Side-chain swaps in a nanobody modeled against a Microbacterium protein-L-isoaspartate carboxylmethyltransferase

Target sequence: MAFPNAQTLQTWVDEFRDLGYPSAGTLRVLARDGDAATEDGLLTVHLADAETSIYVEPESSASERWLITLEARDEPITLDPAAMLRLAGELASVSALCAFLEARSIAARADRTA

Starting nanobody: QVQLVESGGGLVQAGGSLRLSCAASGFWDRILKVHWYRQAPGKEREWVAAIQRLTGETHYADSVKGRFTISRDNAKNTVYLQMNSLKPEDTAVYYCNVLLRVTRPEMEFYWGQGTQVTVSA

The site spans several target strands and adjoining loops, with hydrophobic residues (Leu30, Leu42, Tyr55), basic Arg32, and acidic Glu51, Glu57 and Glu71. The nanobody meets it with its three CDR loops and part of its framework. Numbering is sequential along each chain, not by an antibody scheme. All complexes are computer models, and all binding outcomes are predictions drawn from them, not measurements. Each mutant is compared with the working design, the best so far.

Pro105Tyr, in CDR3, improves predicted binding and is kept. Proline touches only target His46, whereas tyrosine also lies against Glu51 and Thr52, and its backbone hydrogen-bonds to Ser53. The broader contact plausibly outweighs the loss of a salt bridge between binder Arg101 and target Glu71.

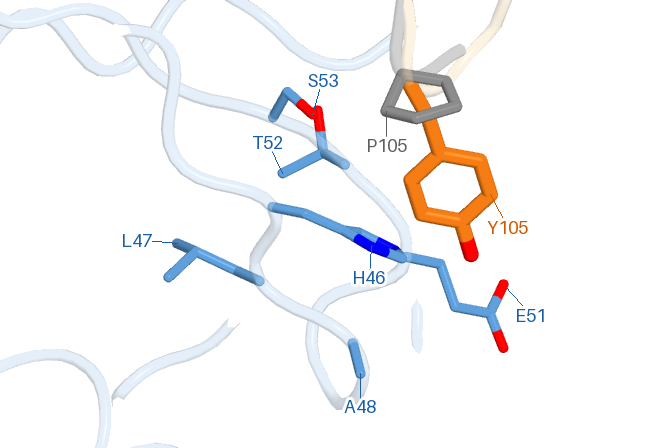
Pro105Tyr beside target His46, Glu51, Thr52 and Ser53, with the old side chain gray, the new one orange and target residues blue. These views use one predicted model apiece and draw its polar contacts as dashes; some don't hold up in repeat predictions, and the text doesn't count them.

With Asp29Arg/His35Trp, both in CDR1, computed binding goes up, and both swaps join the working design. Neither residue at position 29 makes lasting contact. His35 only grazes target Arg32, while the larger tryptophan packs against it, making this the likelier contributor.

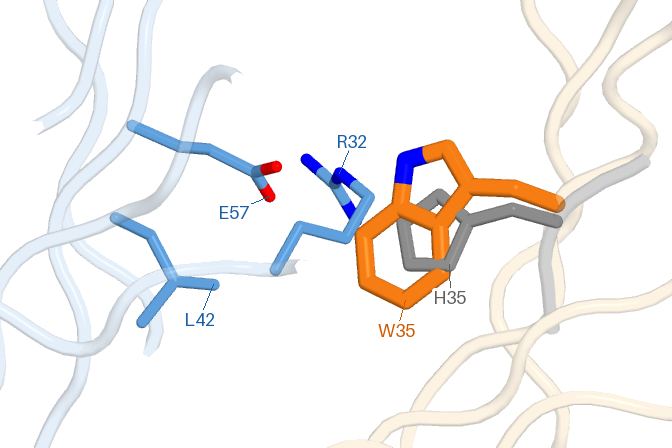
His35Trp with target Arg32, Leu42 and Glu57.

Val34Ser/Leu54Ala/Glu108Gly reduces predicted binding and is set aside. These positions, one in each CDR, have little or no target contact before or after, so their contacts do not explain the result. Elsewhere, binder Tyr37 loses its hydrogen bond to target Asp40, although other polar contacts form.

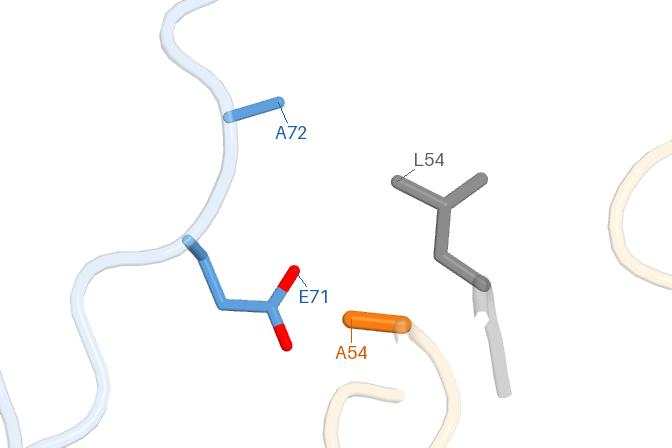
Leu54Ala near target Glu71 and Ala72.

Computed binding goes down sharply for the CDR3 mutant Arg101His/Tyr105Leu/Phe109Ile. His101 loses arginine's hydrogen bond to the backbone of target Ser53, and Leu105 retains only target His46. Ile109 still meets target Leu30, Arg32 and Leu42 but misses Ala31. Each smaller side chain gives something up, so the cost cannot be assigned to one.

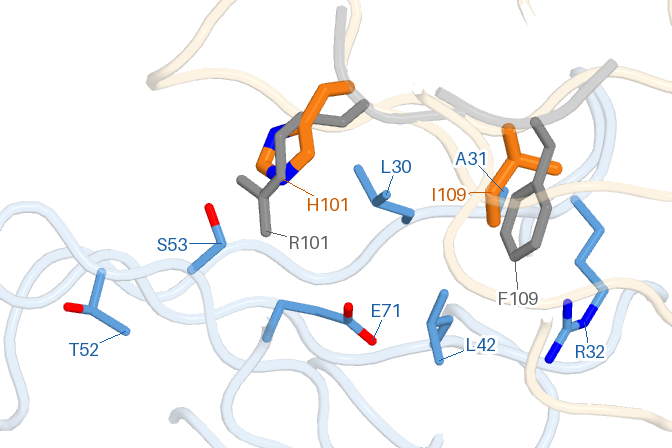
Phe109Ile and Arg101His with target Leu30, Ala31, Arg32, Leu42 and Ser53.

Lys33Ser/Phe109Leu greatly reduces predicted binding. The mutant cannot be placed reliably on the target, so its contacts are unknown. The swaps remove the CDR1 lysine that pairs with target Glu57 and the aromatic ring covering target Leu30 and Leu42; either could matter.

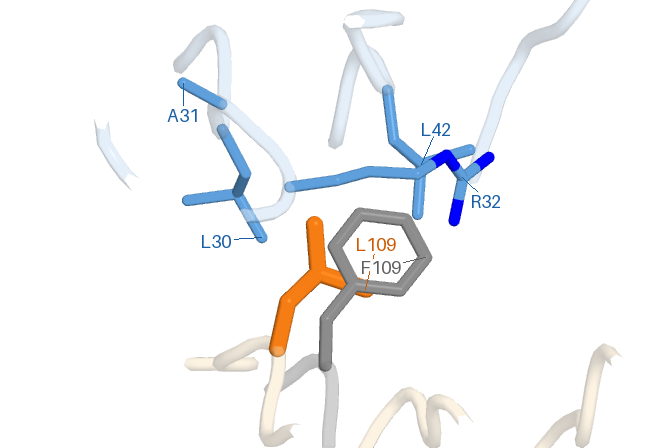
Phe109Leu at target Leu30, Ala31, Arg32 and Leu42.

For Leu99Ala/Arg104Tyr/Phe109Leu, all in CDR3, predicted binding is much reduced. Ala99 loses leucine's contact with target Tyr55, and Leu109 falls short of target Ala31. Tyr104 gives up arginine's salt bridge to target Glu51 while gaining hydrogen bonds to Ser53 and Glu75. These apparently do not compensate for the combined losses.

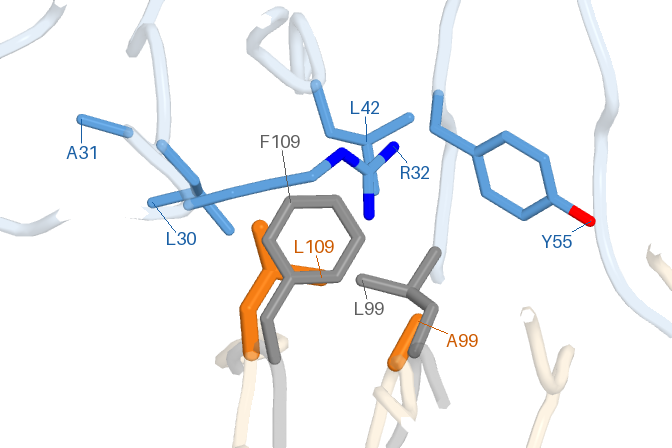
Phe109Leu and Leu99Ala with target Leu30, Ala31, Leu42 and Tyr55.

His59Arg/Tyr105Gln/Glu108Met improves predicted binding and becomes the working design. In CDR2, Arg59 packs against target Glu59, which histidine only brushed. Gln105 keeps target His46 and Glu51, lets go of Thr52 and Ser53, and hydrogen-bonds to the Leu47 backbone. Position 108 remains peripheral. A cation beside an acid and an amide beside exposed backbone both make chemical sense, but neither is tested alone.

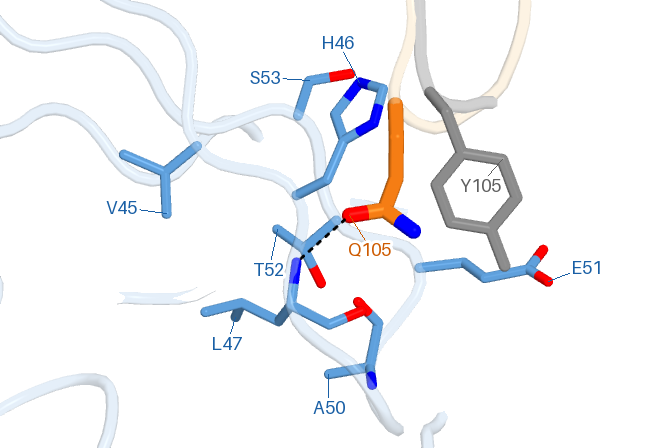
Tyr105Gln among target His46, Leu47, Glu51 and Ser53.

Arg104Asn leaves predicted binding essentially unchanged, and arginine stays. Asparagine loses the salt bridges to target Glu51 and Glu75 but preserves packing on Glu51 and main-chain hydrogen bonds to Ser53. This suggests that the positive charge is dispensable here.

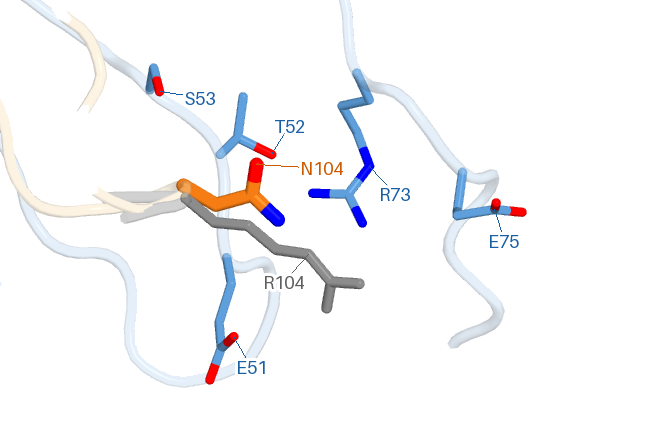
Arg104Asn with target Glu51, Ser53 and Glu75.

Trp35His/Arg59His/Gln105Pro restores three starting residues, and computed binding drops steeply. His35 loses the contact that tryptophan makes with target Leu42 in the working design. Pro105 touches only target His46, without the hydrogen bond to Leu47. His59 still lies against target Glu59, which points toward the other two swaps.

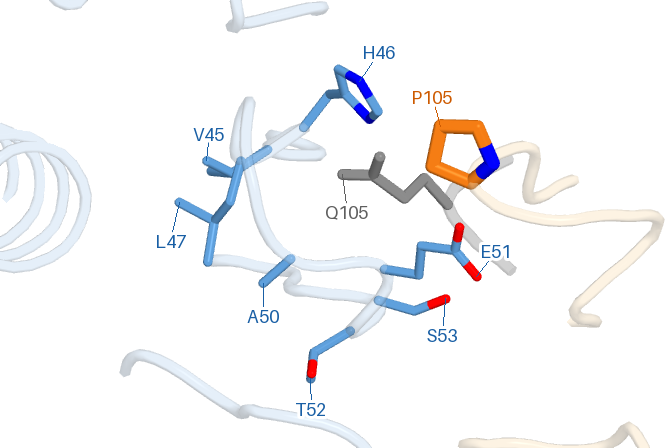
Gln105Pro beside target His46, Leu47 and Glu51.

Trp35His alone also greatly reduces predicted binding. Histidine just skims target Arg32 and leaves Leu42, while framework Trp47 loses target Phe3 and Ser61. This isolates tryptophan as important, probably because its large ring fills space that histidine cannot.

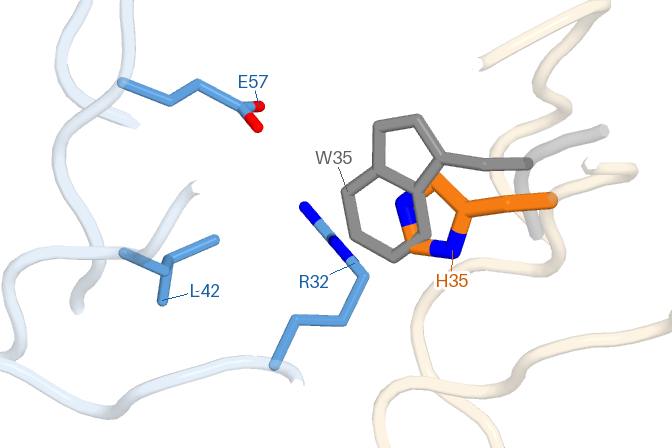
Trp35His with target Arg32, Leu42 and Glu57.

Computed binding goes far down with Lys33Glu. The salt bridge to target Glu57 gives way to neighboring negative charges. Glu33 packs on and hydrogen-bonds to target Tyr55, and binder Arg59 pairs with Glu57 instead, but neither seems to offset the charge reversal.

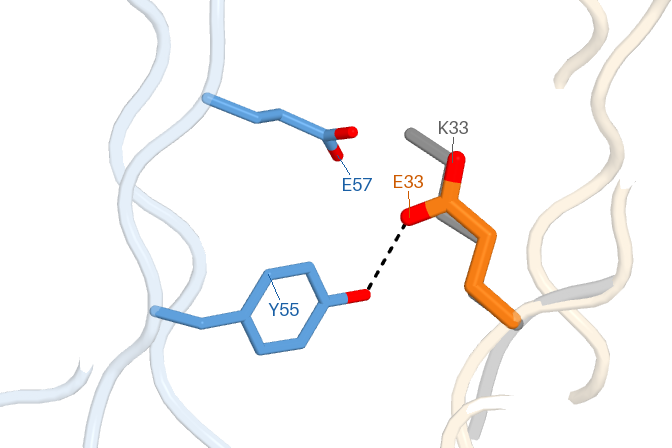
Lys33Glu next to target Tyr55 and Glu57.

Predicted binding is reduced by Leu32Ile/Gln105Leu. In CDR1, Ile32 keeps leucine's contact with target Glu71 and adds Tyr55. Leu105 holds target His46 but loses Glu51, and its hydrocarbon side chain cannot hydrogen-bond to Leu47. That loss is the likelier cause.

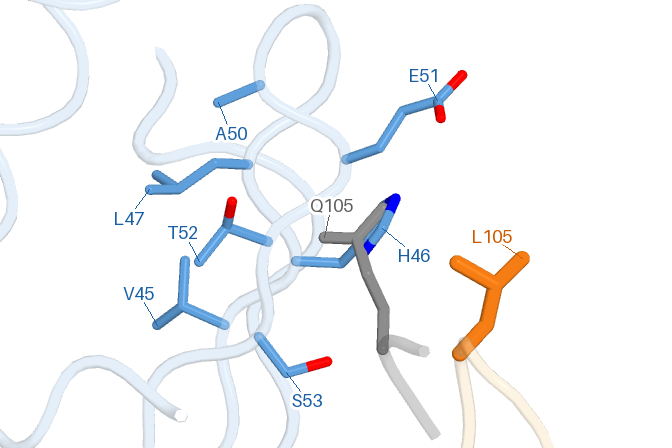
Gln105Leu with target His46, Leu47 and Glu51.

Leu32Tyr/Arg59Lys makes no clear difference to computed binding and is not adopted. Tyr32 keeps target Glu71, adds Tyr55 and hydrogen-bonds to Ser53. Lys59 trades packing on target Glu59 for a hydrogen bond to its backbone. Binder Trp47 meanwhile loses target Phe3 and Ser60, so gains and losses may cancel.

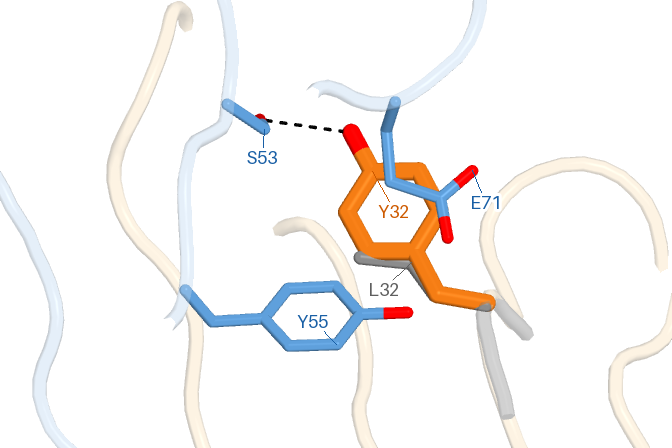
Leu32Tyr against target Ser53, Tyr55 and Glu71.

With Asn97Trp/Phe109Val, in CDR3, predicted binding is strongly reduced. Asn97 packs on and hydrogen-bonds to target Arg32, whereas tryptophan touches Glu39 instead. Val109 retains only target Leu30, and framework Trp111 loses its hydrogen bond to the target Arg32 backbone. Together the swaps appear to dismantle much of the grip on this arginine.

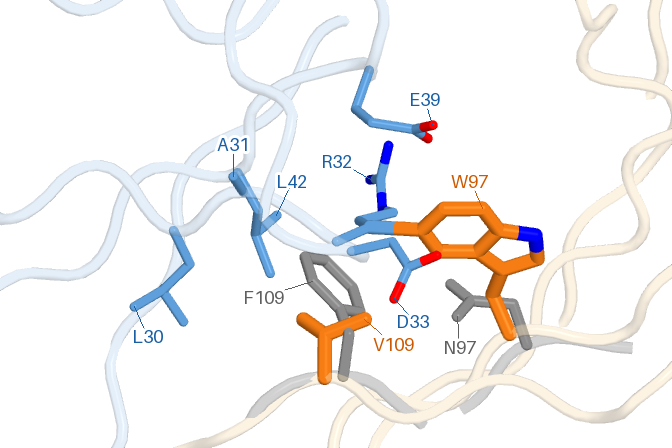
Phe109Val and Asn97Trp with target Leu30, Arg32, Glu39 and Leu42.

Leu32Ile/Arg104Asp sends computed binding down by a large margin. Ile32 again adds target Tyr55. Asp104 keeps a main-chain hydrogen bond to target Ser53 but loses the salt bridges to Glu51 and Glu75; it pairs with Arg73 while sitting close to Asp74. Since neutral asparagine is tolerated, negative charge in this acidic neighborhood is a plausible cause, though it is not isolated.

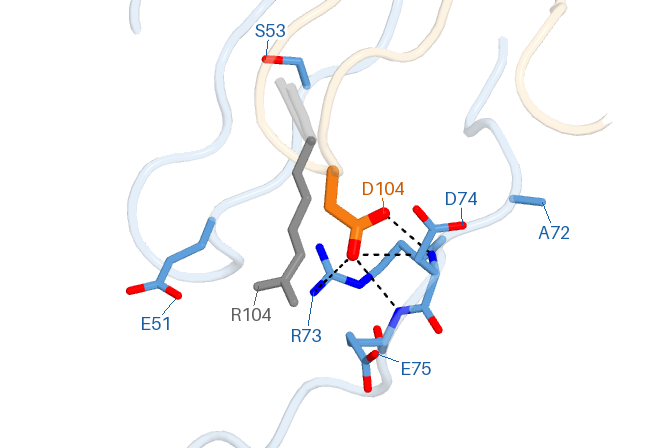
Arg104Asp among target Glu51, Ser53, Arg73, Asp74 and Glu75.

Lys33Asn/Arg59Tyr/Gln105Phe greatly reduces predicted binding. No dependable binding geometry emerges, so the new contacts cannot be described. The swaps remove the cations facing target Glu57 and Glu59 and the amide bonded to target Leu47, leaving the individual costs uncertain.

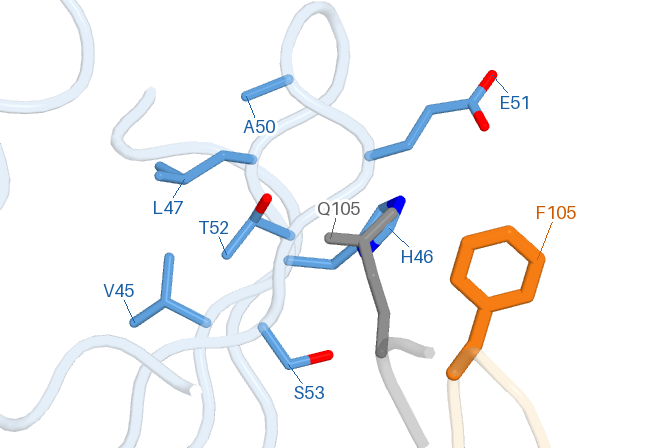
Gln105Phe near target His46, Leu47 and Glu51.

The best design overall is Asp29Arg/His35Trp/His59Arg/Pro105Gln/Glu108Met. Its predicted binding is much improved over the start, and its interface is modeled with confidence.

Final nanobody: QVQLVESGGGLVQAGGSLRLSCAASGFWRRILKVWWYRQAPGKEREWVAAIQRLTGETRYADSVKGRFTISRDNAKNTVYLQMNSLKPEDTAVYYCNVLLRVTRQEMMFYWGQGTQVTVSA

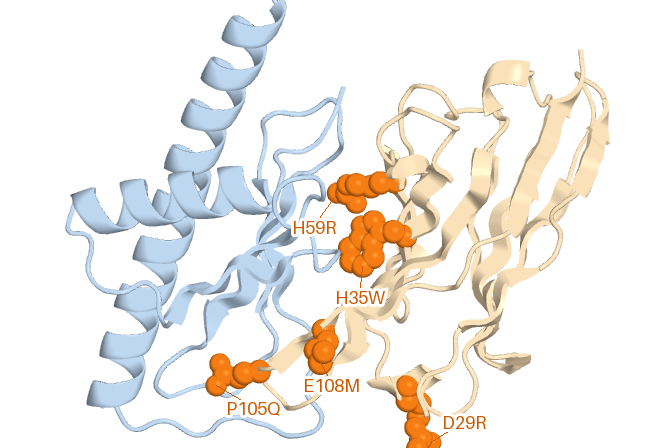
The whole final complex, with the target pale blue, the binder pale orange and side chains that differ from the start as orange spheres.

The predictions favor a binder with tryptophan at position 35, beside target Arg32 and Leu42, and lysine at 33, opposite target Glu57; single swaps support both. They also favor Phe109 across the target's Leu30 to Arg32 stretch and Leu42, although its smaller replacements always come with other swaps. Binder Asn97, Tyr37 and Trp111 complete the contacts around target Arg32, while Leu99 covers target Tyr55 and Trp47 rests on target Phe3, Ser60 and Ser61.

At binder position 105, the predictions lean toward glutamine or tyrosine, which reach beyond target His46 to Glu51 and hydrogen-bond nearby. Position 104 bonds to target Ser53 through its backbone and accepts arginine or asparagine. Leucine or tyrosine at 32 and arginine or lysine at 59 appear acceptable. The predictions argue against histidine at 35 and glutamate at 33 and, less directly, against other replacements of Lys33, an acid at 104, proline or leucine at 105, and smaller side chains at 109.